Nanobody mutations at a helix and strand of a UPF0237 protein

How can one binder suit a surface that is partly greasy, partly basic and partly acidic? The site on UPF0237 protein ENW53_05135 sets a helix bearing small side chains and an arginine beside a strand that mixes isoleucines with carboxylates. Covering nonpolar atoms is favorable, but burying a polar group without a partner has a cost.

Target sequence: MSAKELAVITVMGRDRPGLVAGISRVLAENEVNIEDISQTILQDMFSMILMVDISSCKVSFEDLDEALQQEGRRLGVKILMQHKKIFDFMHRI

Starting nanobody: QVQLVESGGGLVQAGGSLRLSCAASGFTSRIFVMYWYRQAPGKEREWVAAIDWNSGTTEYADSVKGRFTISRDNAKNTVYLQMNSLKPEDTAVYYCYVLARRSYWGQGTQVTVSA

All structures here are predicted, and each verdict on binding is calculated from them, not measured. Residues are numbered sequentially along each chain, not by an antibody scheme. Every mutation is in the nanobody, and each mutant is built on and compared with the baseline, the best design up to that point.

1. What happens with p.Tyr35Phe and p.Tyr97Ser? In CDR1, Tyr35 hydrogen-bonds to target Ser24 and the backbone of Ala21 and Arg25, while CDR3's Tyr97 rests on target Ala28. Result: Predicted affinity is about the same, and the baseline stays. The mutant has no reliable modelled pose, so its contacts offer no explanation.

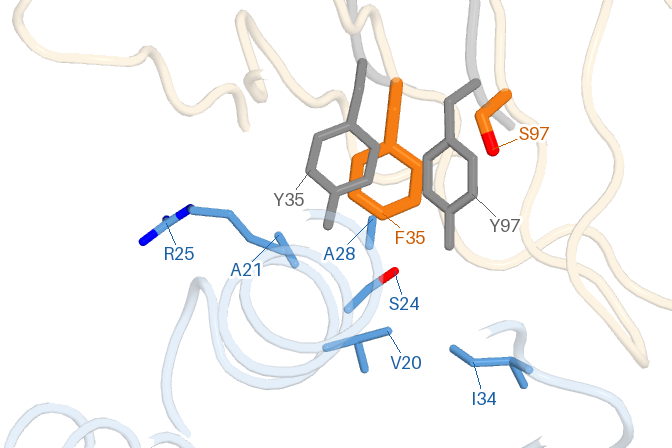
Mutations p.Tyr35Phe and p.Tyr97Ser near target Ser24, Arg25 and Ala28, with old side chains gray, new ones orange and target residues blue. The close-ups each come from a single predicted structure, whose polar contacts are dashed; the discussion ignores those that don't recur across predictions.

2. How do p.Tyr97Lys and p.Leu99Ile fare in CDR3? Tyr97 covers target Ala28, and Leu99 lies against the target strand's Ile34 and Ile37. Result: The pair is expected to reduce affinity and is dropped. Its pose is uncertain, though a charged lysine might sit poorly against alanine.

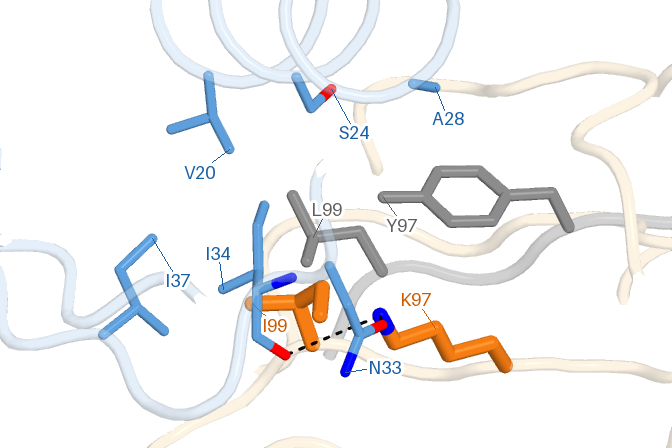
Mutations p.Tyr97Lys and p.Leu99Ile near target Ala28, Ile34 and Ile37.

3. What follows from p.Val33Gly with p.Tyr35Phe? CDR1's Val33 touches Val20 and Ala21 of the target helix, and Tyr35 hydrogen-bonds to the same helix. Result: The mutant scores level with the baseline, which stands. The model cannot place it with confidence, so this is weak evidence that either position is dispensable.

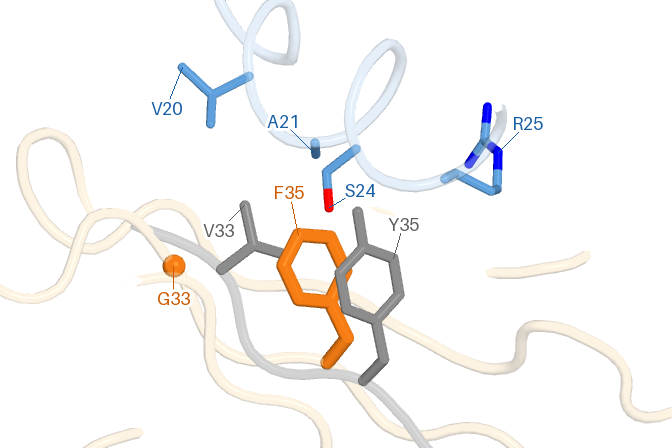
Mutations p.Val33Gly and p.Tyr35Phe near target Val20, Ala21 and Ser24.

4. What do two aromatic rings, p.Val33Tyr and p.Leu99Phe, do? Val33 meets target Val20 and Ala21, and Leu99 meets target Ile34 and Ile37. Result: Predicted affinity decreases, and neither is kept. No dependable pose emerges, so crowding by one or both rings is only a guess.

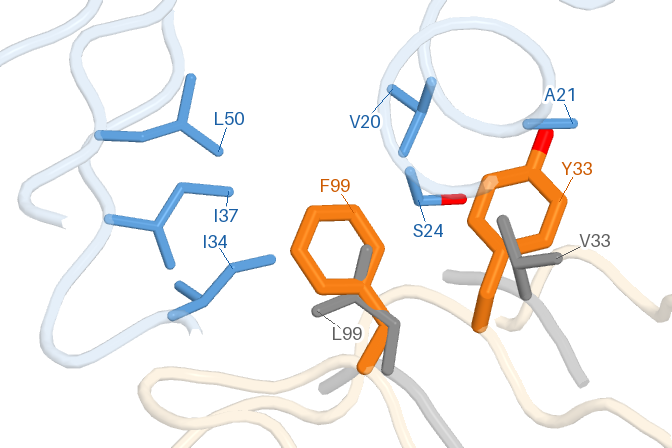
Mutations p.Val33Tyr and p.Leu99Phe near target Val20, Ala21, Ile34 and Ile37.

5. What does p.Leu99Ile do alone? Leu99 contacts target Ile34 and Ile37, and its isomer branches closer to the backbone. Result: This mutant is expected to enhance affinity and becomes the baseline. Ile99 touches target Ser24 and Ile34, and the nanobody's Ser103 now also nestles against Ile34. The new shape probably fits better between helix and strand, which points to Lys97 as the liability in mutant 2.

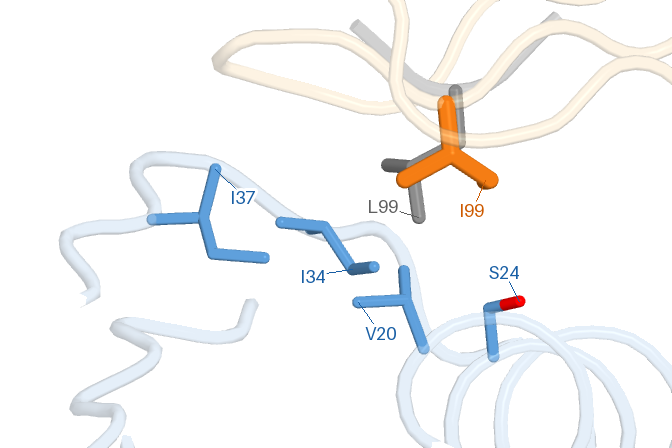
Mutation p.Leu99Ile among target Val20, Ser24, Ile34 and Ile37.

6. How does p.Phe32Met compare? The Phe32 ring in CDR1 lies on target Val20 and Ile37. Result: Predicted affinity hardly moves, so Phe32 stays. Methionine keeps both contacts and reaches target Gln39, suggesting that a flexible nonpolar chain can stand in for the ring.

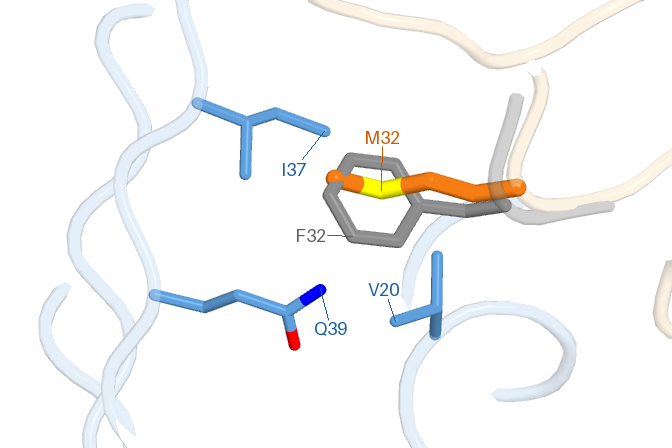
Mutation p.Phe32Met beside target Val20, Ile37 and Gln39.

7. What is the effect of p.Val33Ser? In this baseline, Val33 sits against target Ala21. Result: The mutant scores below the baseline and is set aside. Serine only grazes target Val20 and Ala21, and the nanobody loses Tyr35's hydrogen bond to target Arg25 and Ser103's packing on target Ile34. A hydroxyl probably suits this nonpolar spot poorly.

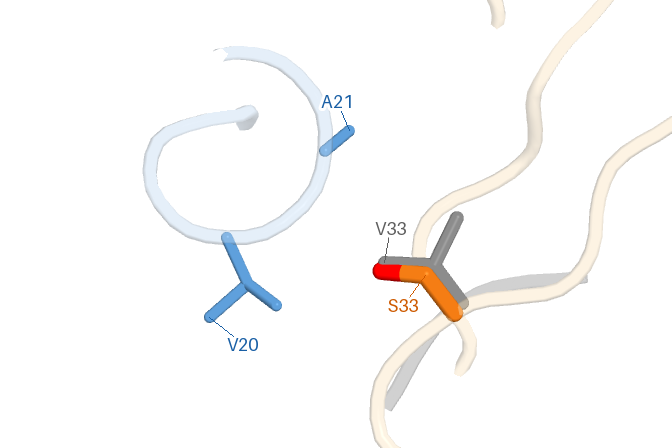
Mutation p.Val33Ser beside target Val20 and Ala21.

8. What about p.Val33Glu? It puts a carboxylate where valine meets the methyl group of target Ala21. Result: Predicted affinity decreases sharply, and Val33 remains. There is no trustworthy pose, but burying an unpaired charge against the helix is a plausible cause.

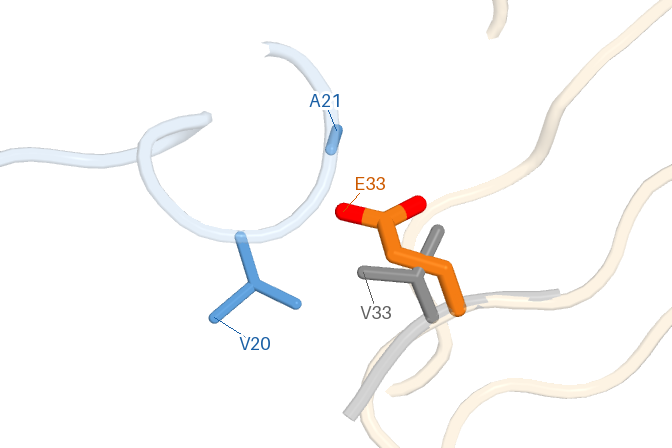
Mutation p.Val33Glu beside target Val20 and Ala21.

9. How do p.Thr57Met and p.Ile99Val perform together? Thr57 in CDR2 only brushes Pro17 in a target loop, while Ile99 contacts target Ser24 and Ile34. Result: Predicted affinity increases, and both enter the baseline. Met57 settles onto Pro17, and the smaller Val99 keeps both of isoleucine's partners. Covering the proline's nonpolar ring may help, although neither mutation is tested alone.

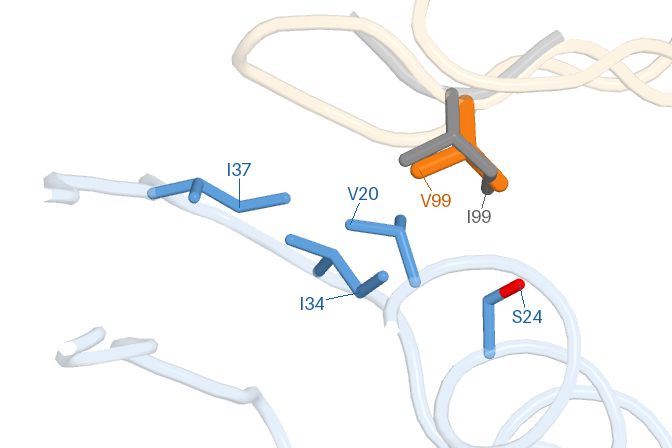
Mutation p.Ile99Val among target Val20, Ser24, Ile34 and Ile37.

10. What does p.Phe32Met do in this new setting? Phe32 now spans target Val20, Ile37 and Gln39. Result: The mutant scores about even with the baseline and is not adopted. Met32 holds Val20 and Ile37 but not Gln39, while the nanobody's Val33 picks up Val20. The nonpolar cover seems roughly equivalent.

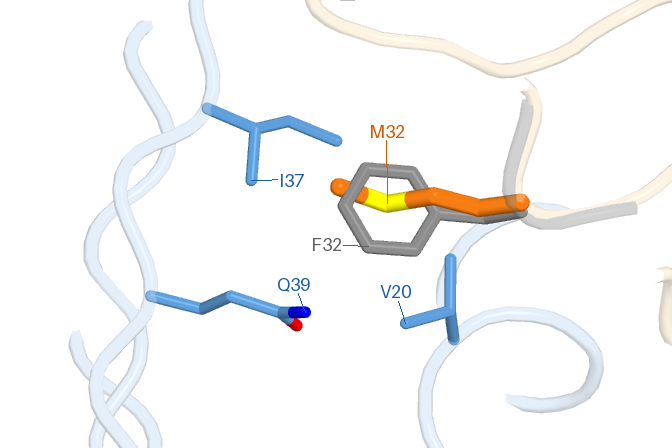
Mutation p.Phe32Met beside target Val20, Ile37 and Gln39.

11. What comes of p.Arg30Pro and p.Tyr35Ser in CDR1? Arg30 skims target Gln39, while Tyr35 leans on target Arg25 and makes its hydrogen bonds to the helix. Result: The pair is expected to enhance affinity greatly and forms the new baseline. Neither new residue keeps a steady hold on the target. Instead, the nanobody's Tyr37 gains target Ala28, its Tyr97 gains target Ser24 as Val99 lets go, and its Glu59 forms a salt bridge with target Arg74. Removing the bulky ring may let the helix reseat, or proline may stiffen the loop; the two cannot be separated.

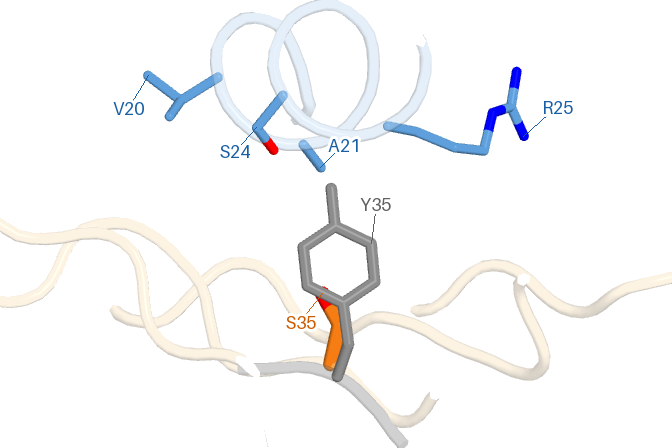
Mutation p.Tyr35Ser near target Ala21, Ser24 and Arg25.

12. Where do p.Phe32Trp and p.Val33Pro lead? Phe32 covers target Val20, Ile37 and Gln39, and Val33 touches target Ala21. Result: This mutant scores far below the baseline and is discarded. Pro33 meets target Val20 and Ala21, but Trp32 finds no lasting contact, and the nanobody's Met57 leaves target Pro17. Tryptophan may be too large, or proline may distort the loop.

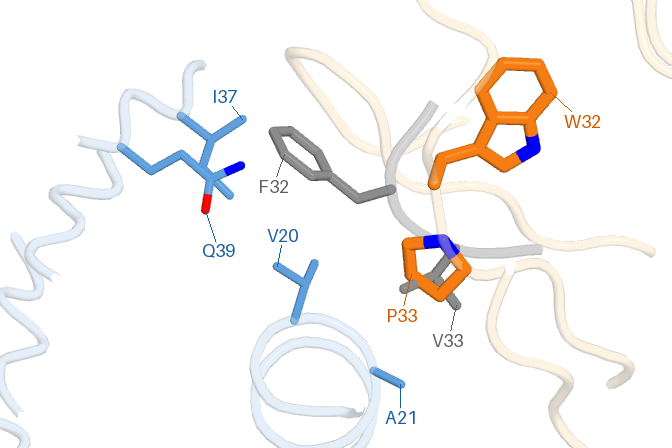
Mutations p.Phe32Trp and p.Val33Pro near target Val20, Ala21, Ile37 and Gln39.

13. What does p.Tyr97Asp change? Tyr97 lies across Ser24 and Ala28 on the target helix. Result: Predicted affinity decreases, so tyrosine stays. Asp97 makes no steady contact, and the nanobody's Val99 and Ser103 lose packing on target Ile34, with Ser103 also losing a hydrogen bond. New framework contacts with target Ala28 and Glu29 do not make up for this. The ring probably both covers the helix and steadies CDR3.

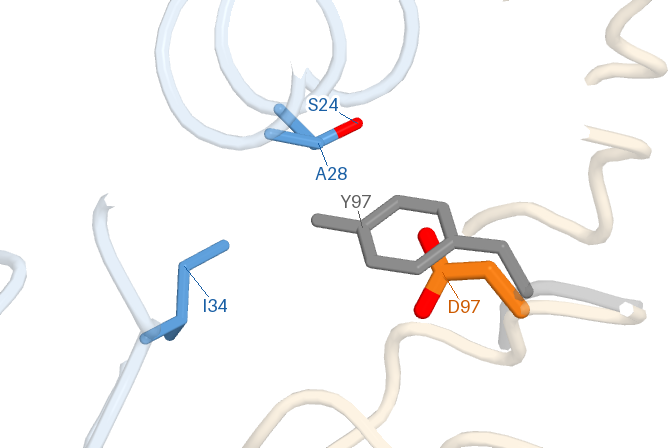
Mutation p.Tyr97Asp near target Ser24, Ala28 and Ile34.

14. How does an added hydroxyl, p.Phe32Tyr, fare? Phe32 rests on target Val20, Ile37 and Gln39. Result: No real change in affinity is predicted, and the baseline holds. Tyrosine keeps the same partners, so the ring apparently does the work.

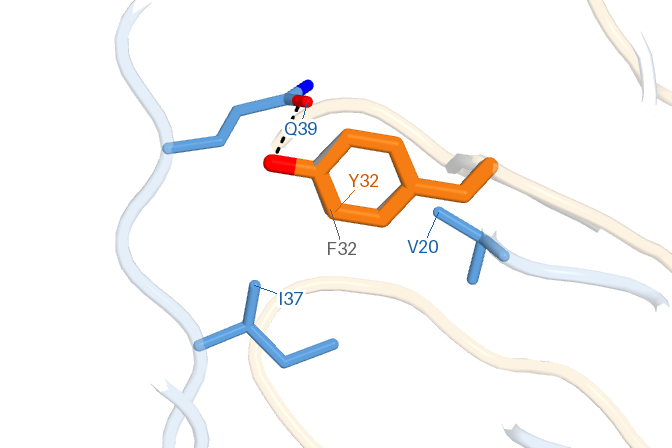
Mutation p.Phe32Tyr beside target Val20, Ile37 and Gln39.

15. What happens with p.Glu59Leu and p.Tyr97Gln? CDR2's Glu59 pairs with target Arg74, and Tyr97 covers target Ser24 and Ala28. Result: Together they are expected to reduce affinity steeply, and both are dropped. Leu59 and Gln97 merely graze target Ala21 and Ala28, respectively, and the nanobody's Val99 loses target Val20 and Ile34. The missing salt bridge and the missing ring could each contribute.

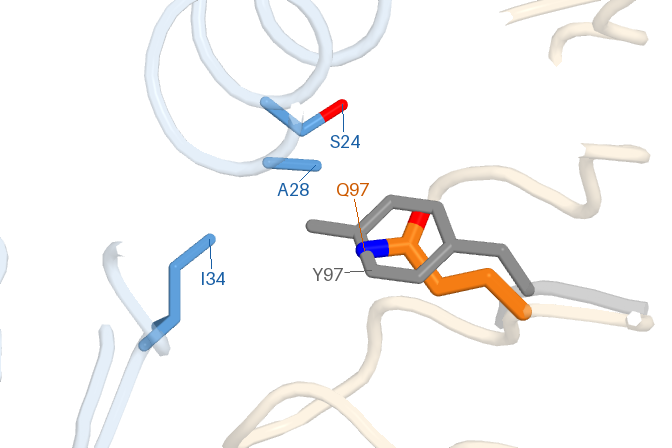
Mutation p.Tyr97Gln near target Ser24, Ala28 and Ile34.

16. How do p.Arg101Lys and p.Ser103Tyr affect CDR3? Arg101 forms a salt bridge with target Asp36 and a backbone hydrogen bond with target Ile37. Ser103 hydrogen-bonds to target Ile34 through both backbone and hydroxyl. Result: The mutant scores below the baseline and is not kept. Lys101 preserves arginine's contacts, while Tyr103 reaches target Asn33 but lacks the side-chain hydrogen bond. The nanobody also loses Arg102's salt bridge to target Glu35 and helix contacts from Tyr97 and Trp105. Tyrosine's bulk is a suspect, but is not isolated.

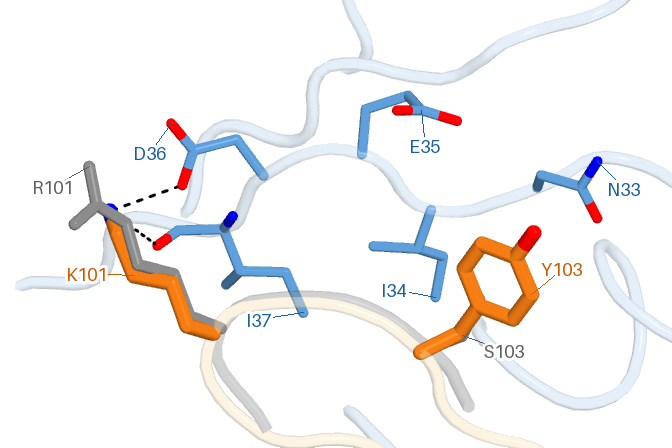
Mutations p.Arg101Lys and p.Ser103Tyr along target Asn33 to Ile37.

17. What do two leucines, p.Ser55Leu and p.Arg102Leu, bring? Ser55 in CDR2 touches target Pro17, and Arg102 in CDR3 forms a salt bridge with target Glu35. Result: Predicted affinity decreases, leaving the baseline in place. Each leucine touches the same partner as before, but the salt bridge is gone and the nanobody's Tyr97 slips off target Ser24. Losing the charge pair is the likelier cause, though the mutations come together.

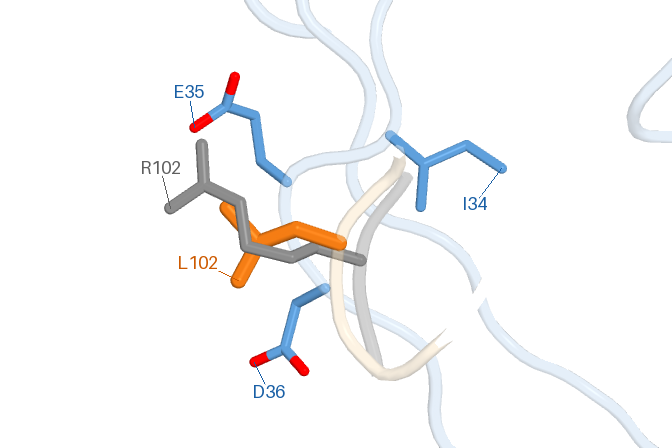
Mutation p.Arg102Leu beside target Ile34, Glu35 and Asp36.

18. What is the outcome of p.Phe32Tyr with p.Ser103Asp? Phe32 covers target Val20, Ile37 and Gln39, while Ser103 packs against and hydrogen-bonds to target Ile34. Result: Predicted affinity is essentially unchanged, as is the baseline. Tyr32 retains the ring's contacts, and Asp103 keeps the hydrogen bonds while also touching target Asn33. A short polar side chain seems to suffice here.

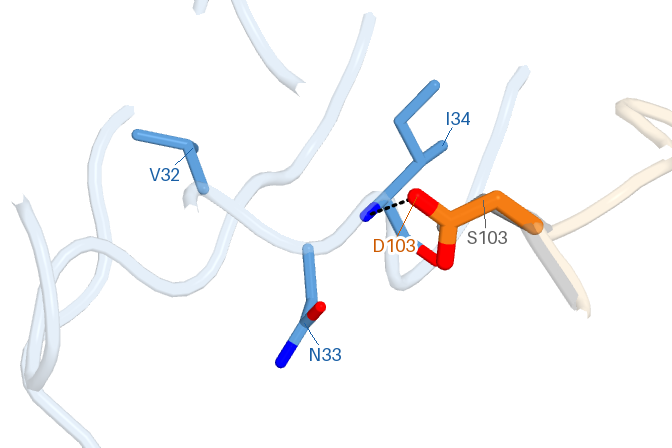
Mutation p.Ser103Asp beside target Val32, Asn33 and Ile34.

The best design overall is mutant 11, carrying p.Arg30Pro, p.Tyr35Ser, p.Thr57Met and p.Leu99Val. It scores far above the starting nanobody, and its predicted interface is confident.

Final nanobody: QVQLVESGGGLVQAGGSLRLSCAASGFTSPIFVMSWYRQAPGKEREWVAAIDWNSGMTEYADSVKGRFTISRDNAKNTVYLQMNSLKPEDTAVYYCYVVARRSYWGQGTQVTVSA

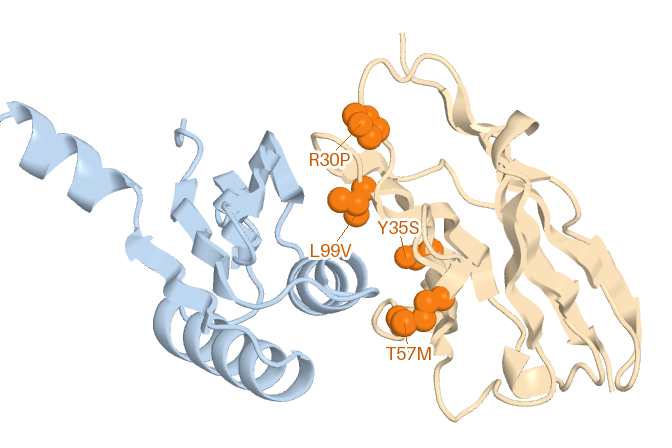
The whole final complex, with the target pale blue, the nanobody pale orange and side chains that differ from the start as orange spheres.

What does this target want from a binder? Over its helix and strand, the predictions favor well-fitted nonpolar cover. On the nanobody, that means phenylalanine, tyrosine or methionine at 32 for target Val20 and Ile37, valine at 33 for target Ala21, tyrosine at 97 for target Ser24 and Ala28, and valine or isoleucine at 99 for target Ile34. Methionine at 57, covering target Pro17, and serine at 35 with proline at 30 are also favored, though only as parts of paired mutations.

Around this core, the models favor matched charges, with nanobody Arg101 and Arg102 facing target Asp36 and Glu35, and nanobody Glu59 and Glu44 facing target Arg74 and Lys58. CDR3 also bonds to the target strand's backbone through positions 101 and 103, the latter best kept short and polar.

The predictions disfavor polar or charged side chains at 33 and a charge in place of the ring at 97. Less certainly, they argue against giving up the salt bridges at 59 and 102, and against tryptophan at 32, proline at 33 or aromatic rings at 33, 99 and 103.